The binder covers a patch of helix and loop on cytochrome c from Oxalobacteraceae, where hydrophobic side chains lie beside acidic and basic ones. It is a nanobody, and it reaches this surface with all three CDRs and part of its framework. The structures and binding effects described here are a computational model's best guesses, not measurements.

Target sequence: MINLNKLMQKLVLAALALSAQAVLAQDTLEAGKKLFTESAVPACALCHRLKHADAAGEIGPVLDELRPDAAQVEKAIRNGIGQMPAFTTLSESDIKLLAKYVSEVAGK

Starting nanobody: QLQLVESGGGLVQAGGSMRLSCAASGSISNYLMGWHRQAPGKQRELVAAIWDGFTSYDDSVKGRFTISRDNTKNTVYLQMNSLKVEDTAVYYCARRDNGPAGQRYWGQGTQVTVSS

A model of the two together, with the target as the first chain:
Amino acid sequence: MINLNKLMQKLVLAALALSAQAVLAQDTLEAGKKLFTESAVPACALCHRLKHADAAGEIGPVLDELRPDAAQVEKAIRNGIGQMPAFTTLSESDIKLLAKYVSEVAGK
Amino acid sequence: QLQLVESGGGLVQAGGSMRLSCAASGSISNYLMGWHRQAPGKQRELVAAIWDGFTSYDDSVKGRFTISRDNTKNTVYLQMNSLKVEDTAVYYCARRDNGPAGQRYWGQGTQVTVSS
Repeated sequence: MINLNKLMQKLVLAALALSAQAVLAQDTLEAGKKLFTESAVPACALCHRLKHADAAGEIGPVLDELRPDAAQVEKAIRNGIGQMPAFTTLSESDIKLLAKYVSEVAGK
Repeated sequence: QLQLVESGGGLVQAGGSMRLSCAASGSISNYLMGWHRQAPGKQRELVAAIWDGFTSYDDSVKGRFTISRDNTKNTVYLQMNSLKVEDTAVYYCARRDNGPAGQRYWGQGTQVTVSS
């Protein structure tokens, strides 16, 4: 015999979990966008175009067309490449958040 | 005025290999270069891109296609292995310039047909 109260509780818990996952994903994108446009020095948006961030930088490659993966973004931020400086003042968590953000939104 | 000319397309059996070339009339060294494709009835899609030492690939071709370039010949290549019927398309080379938004140069395309 199915207990209707237990079934309703499981359905409510499943709905809450799905809503929490959507909120956490949105917070990650907002935090990544803020790092990309405001917090990094120099701001990534000054040099790169990235549609999701409303970034129109003209110095570096267009990220929506390069579509780097997270590892490539991390390496570029840590070491620099060409005219892109190494970002030695960003924390490890900031670097990983930027890499996740850029790799997930580029070309989407 | 930059010109891009693709070559190397044609008919190939599934599982086969093919290499496309894109000859540029000017420098490619400091530019984002890419291969796009357009299958019948579909929108043009990015297949692979290269900038400096960075390369990237659409998931549908990862592990099968390799983009490369020779800056001294102003030429970009696409090595296509393990070809599938789904890879049938017109393949276009592109150069994305730095500077004003929307400035991208296209070649006229080369047809790739993969038969079963």

Numbering is sequential along each chain and follows no antibody scheme. Each variant is made from and compared with the working design, meaning the best sequence so far.

## Variant 1: R96G

R96 in the binder's CDR3 rests against target V62 and E65 and forms a salt bridge with E65, although it also lies near the target's positively charged R49. The complex bearing R96G is likely far looser than with the working design. No reliable binding mode emerges, plausibly because glycine gives up both the charge and the packing surface.

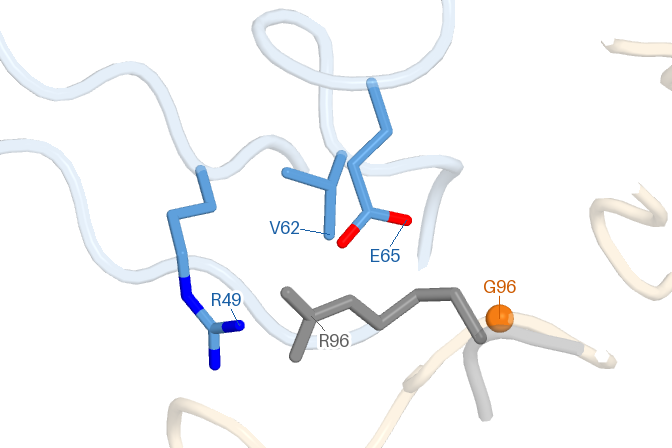
R96G, with the old side chain in gray, the new residue in orange, and target R49, V62 and E65 in blue. Only one of the repeated predictions is pictured each time, with dashes for its possible hydrogen bonds; only those that persist from model to model count as bonds in the text.

## Variant 2: W51F

W51 in CDR2 lies against the hydrophobic target residues P61 and I81. Engineered into the working design, W51F is predicted to loosen binding greatly. The variant cannot be placed with confidence, which suggests that an aromatic ring alone does not substitute for the indole.

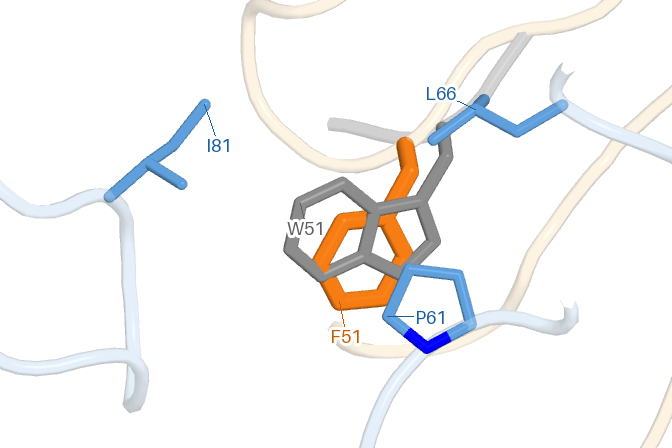
W51F with target P61, L66 and I81.

## Variant 3: R96K

Lysine keeps the positive charge with which binder R96 pairs with target E65, next to V62. For this binder, R96K is expected to hinder binding severely. Its contacts are uncertain, but in this setting the interface may depend on arginine's longer reach or its flat guanidinium group.

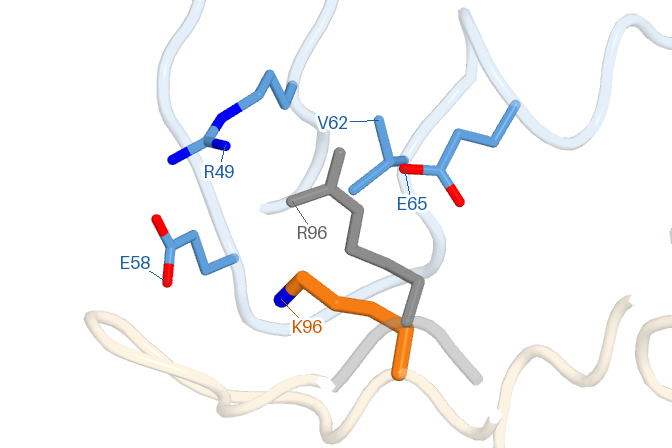
R96K with target R49, E58, V62 and E65.

## Variant 4: W51Y

Tyrosine offers a ring and a hydrogen-bond donor in place of binder W51, which covers target P61 and I81. The predicted outcome is a loss of affinity. No dependable pose is found. The penalty is milder than with phenylalanine, though a phenol apparently cannot replace the indole either.

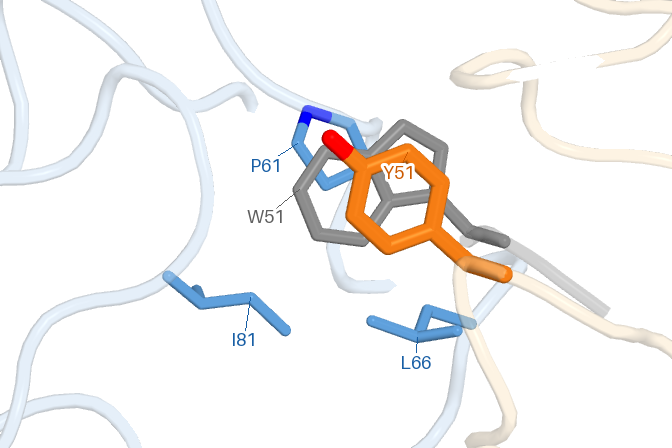
W51Y beside target P61, L66 and I81.

## Variant 5: R104N

R104 in CDR3 joins R96 in forming a salt bridge with target E65. With R104N, the complex is likely looser than with the working design. The model settles on no clear arrangement. Asparagine is short and neutral, so losing the charge pair is a reasonable explanation.

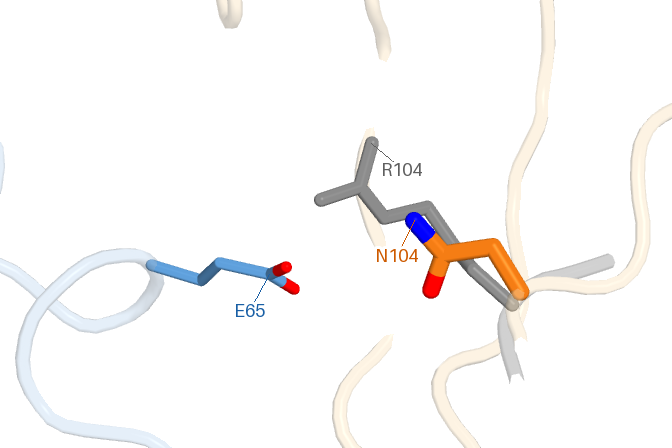
R104N with target E65.

## Variant 6: F54G

F54 in CDR2 nestles among target L66, Q72, A76 and I81. Introducing F54G loosens modelled binding by a large margin. There is no trustworthy pose to inspect, but removing the ring presumably leaves this mostly nonpolar patch uncovered and makes the loop more flexible.

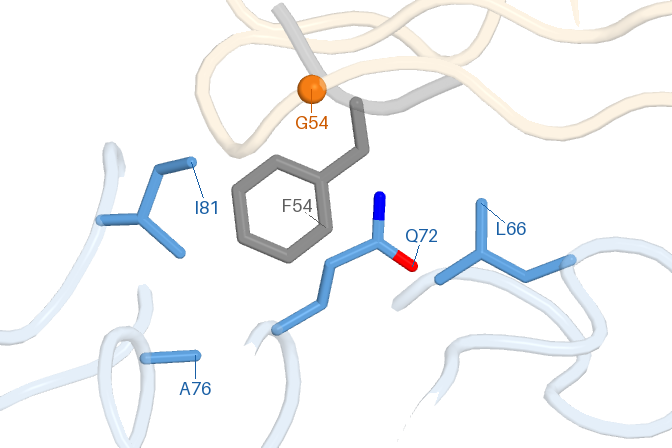
F54G with target L66, Q72, A76 and I81.

## Variant 7: G99N

G99 in CDR3 only grazes target R49 and E58. In this nanobody, G99N is predicted to hinder binding. The binding geometry becomes uncertain. Because the original contact is so light, glycine may matter for the loop shape it permits or the room it leaves.

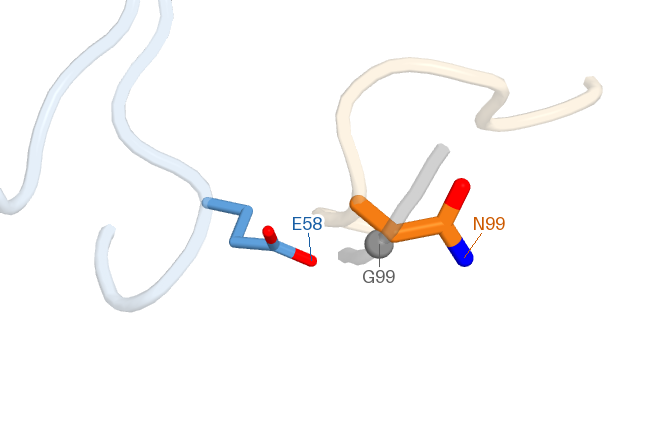
G99N with target E58.

## Variant 8: A101G

A101, also in CDR3, makes glancing contact with target R49. The prediction for A101G is essentially no change in affinity. Glycine brushes target E58 instead, so the methyl group seems to contribute little. The working design keeps alanine.

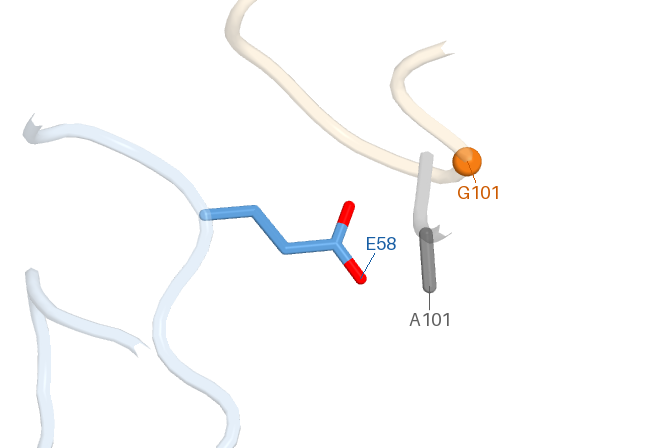
A101G near target E58, with the old binder laid onto the new pose.

## Variant 9: W51V

Valine puts a small, branched hydrophobe where binder W51 meets target P61 and I81. The resulting complex is likely looser than with the working design, and it has no well-defined pose. Valine costs less than phenylalanine, so size alone does not explain the series. Tryptophan's particular shape may be what suits this spot.

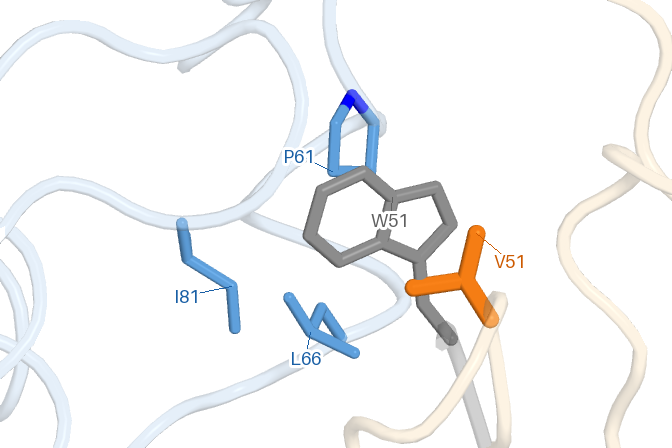
W51V with target P61, L66 and I81.

## Variant 10: T55Y

T55 in CDR2 hydrogen-bonds through its backbone to target Q72. Built into the working design, T55Y is predicted to tighten binding greatly.

Y55 keeps that backbone bond, and the new contacts appear elsewhere: binder S56 settles against target R67, and binder G99 forms a main-chain hydrogen bond with the backbone of target E58. Tyrosine's own contacts do not explain the gain, though it may help the nanobody seat differently. T55Y is carried forward.

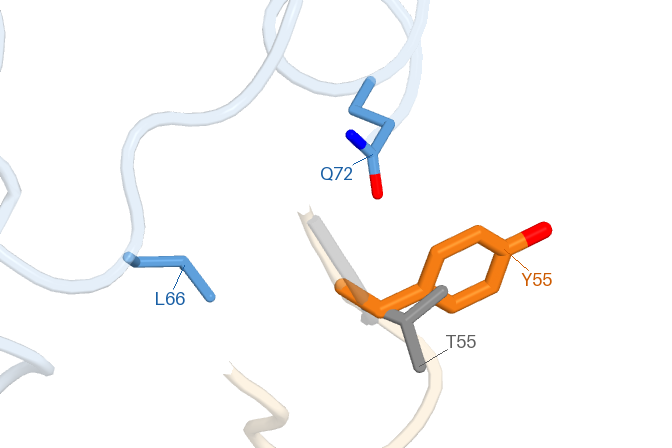
T55Y with target L66 and Q72.

## Variant 11: S56G

S56 in CDR2 hydrogen-bonds to the backbone of target L66 and now leans on R67. For this binder, S56G is expected to help binding.

G56 bonds to L66 backbone to backbone. Binder Y55 now packs against target Q72, and salt bridges form from binder D58 to target R67 and from binder D59 to target K108. In exchange, CDR3 loses the hydrogen bond from N98 to the target I59 backbone and the packing of P100 against target E58. Removing the side chain probably lets CDR2 lie closer to the target. S56G joins T55Y in the working design.

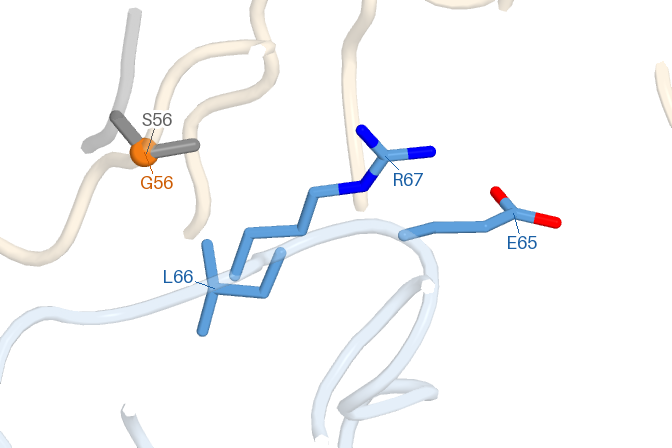
S56G with target E65, L66 and R67.

## Variant 12: R96K

In the updated working design, binder R96 still touches target E65 and forms a salt bridge with it, close to target R49. The predicted outcome of R96K this time is no appreciable change in affinity.

K96 makes no persistent target contact, yet the heavy penalty seen in variant 3 is gone. The added contacts around CDR2 may make this salt bridge dispensable, a reminder that a substitution's effect depends on its background. Arginine stays.

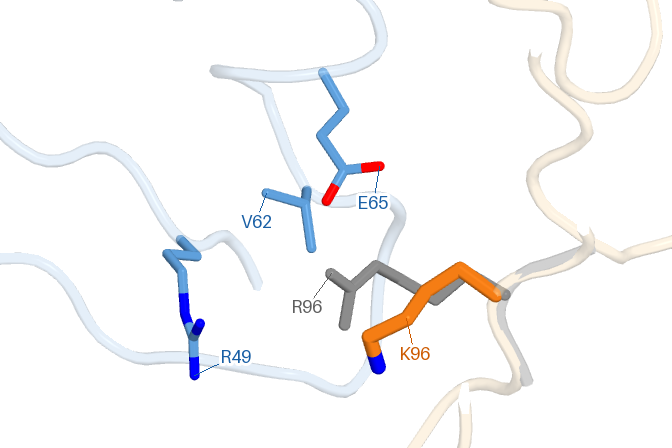
R96K with target R49, V62 and E65.

## Variant 13: F54Y

This substitution adds a hydroxyl to binder F54, the ring that sits among target L66, Q72, A76 and I81. The complex bearing F54Y is likely about as tight as with the working design. Tyrosine touches the same residues, suggesting that the ring does the work and the hydroxyl is merely tolerated. F54 is kept.

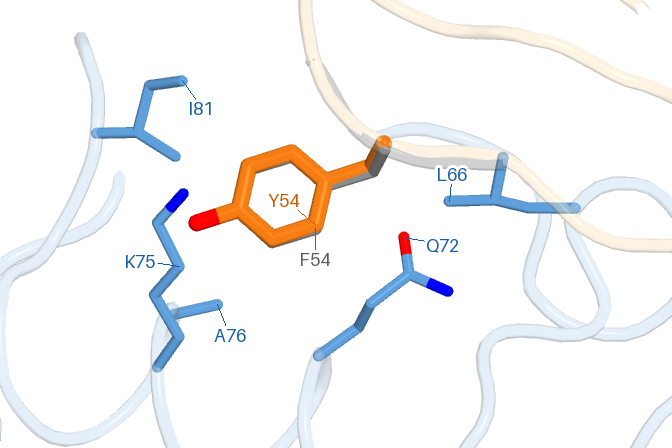
F54Y with target L66, Q72, K75, A76 and I81.

## Variant 14: L32I

L32 in CDR1 sits against target E65 and L66. Placed in the working design, L32I is computed to loosen binding.

I32 contacts target P61 and V62 instead, and binder F54 loses its packing with L66. Binder A49 picks up L66, while binder P100 gains a backbone hydrogen bond to target R49 and contact with E58, apparently without compensating. Branching closer to the backbone may disturb the fit around L66.

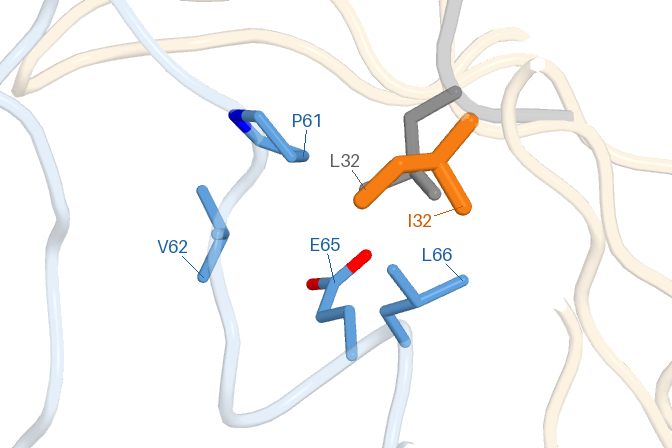
L32I with target P61, V62, E65 and L66.

## Variant 15: N98H

N98 in CDR3 has no lasting contact with the target at this stage. For this binder, N98H is predicted to be neutral. Histidine skims target E58, I59, G60 and P61, probably too lightly to matter, and it is not adopted.

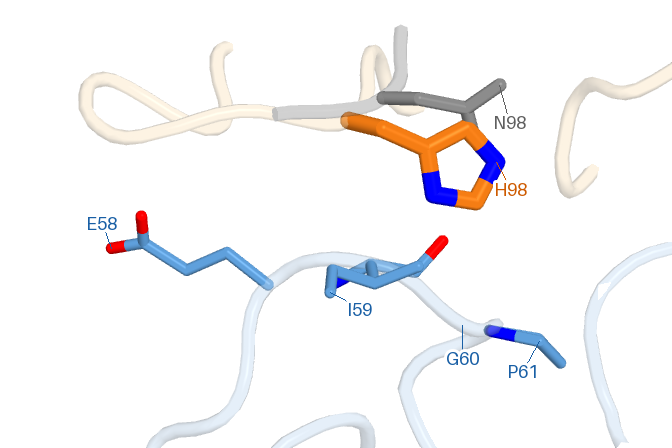
N98H with target E58, I59, G60 and P61.

## Variant 16: Y55I

Binder Y55 both lies against target Q72 and hydrogen-bonds to it through the backbone. The computed outcome of Y55I is a loss of affinity.

Isoleucine keeps the hydrogen bond but loses the packing, while binder A49 gains contact with target L66. Threonine and isoleucine are both beta-branched and both fare worse than tyrosine, so the position may prefer a flat ring or disfavor that branching.

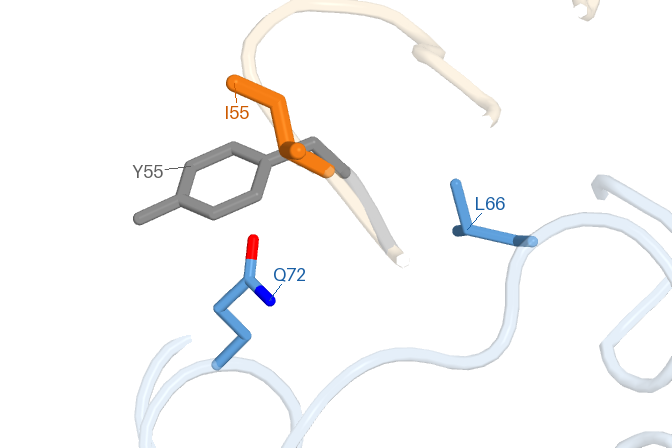
Y55I with target L66 and Q72.

## Variant 17: A49Y

A49 at the start of CDR2 is in only faint contact with target E65 and L66. With A49Y, the complex is likely far looser than with the working design. No convincing pose remains. Alanine probably occupies a tight space where a tyrosine ring would push the partners apart.

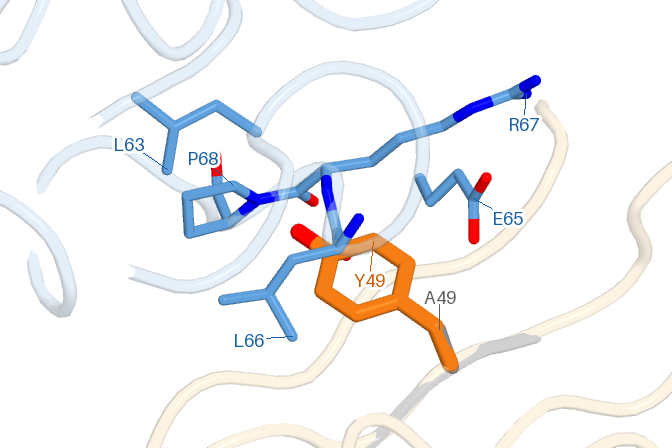
A49Y laid onto the earlier design's pose, with target L63, E65, L66, R67 and P68.

## Variant 18: G53R

G53 in CDR2 just reaches target Q72. Engineered into the working design, G53R is predicted to loosen binding sharply. The new contacts cannot be assigned reliably. Arginine may crowd the interface, or the turn that presents binder F54 may need glycine's backbone freedom.

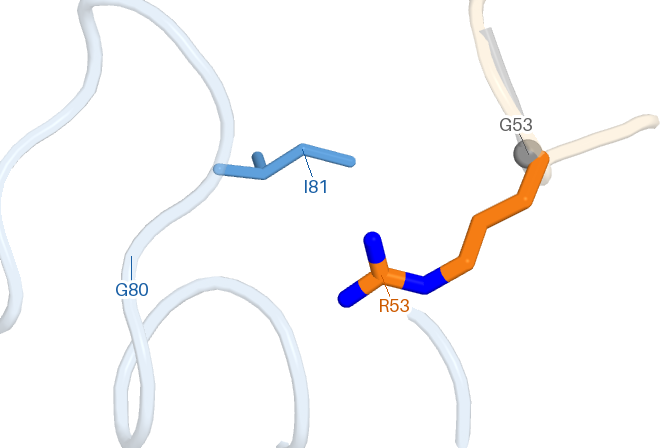
G53R with target G80 and I81.

## The best design and what the target favors

The best design overall is T55Y/S56G, from variant 11. It is predicted to bind far better than the starting nanobody, with moderate confidence in the modelled interface.

Final sequence: QLQLVESGGGLVQAGGSMRLSCAASGSISNYLMGWHRQAPGKQRELVAAIWDGFYGYDDSVKGRFTISRDNTKNTVYLQMNSLKVEDTAVYYCARRDNGPAGQRYWGQGTQVTVSS

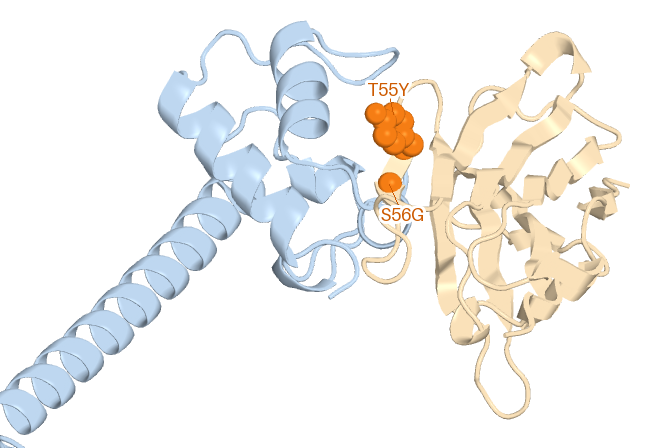
The whole final complex, with the target in pale blue, the binder in pale orange and the T55Y/S56G substitutions as orange spheres.

The predictions favor a binder that covers the target's hydrophobic patch with CDR2 aromatics. That means tryptophan at 51 against target P61 and I81, with binder D52 also on I81, and phenylalanine or tyrosine at 54 among target L66, Q72, A76 and I81. They also favor tyrosine at 55 beside target Q72, and glycine at 56 for backbone pairing with target L66. Binder L32 and L46 add packing along the target's E65 to R67 stretch.

Complementary charges surround this core. Binder R96 and R104 face target E65, while binder D58 and D59 meet target R67 and K108, although neither aspartate is tested on its own. Lysine at 96 is tolerated with T55Y/S56G present, but not in the starting design.

The changes the predictions disfavor are replacing W51, removing the ring at 54, putting isoleucine at 32 or 55, and swapping R96 or R104 for a small neutral residue. The same goes for larger side chains at binder A49, G53 and G99, where light contact does not appear to mean spare room. Binder positions 98 and 101 accept the substitutions tried, with no predicted gain in affinity.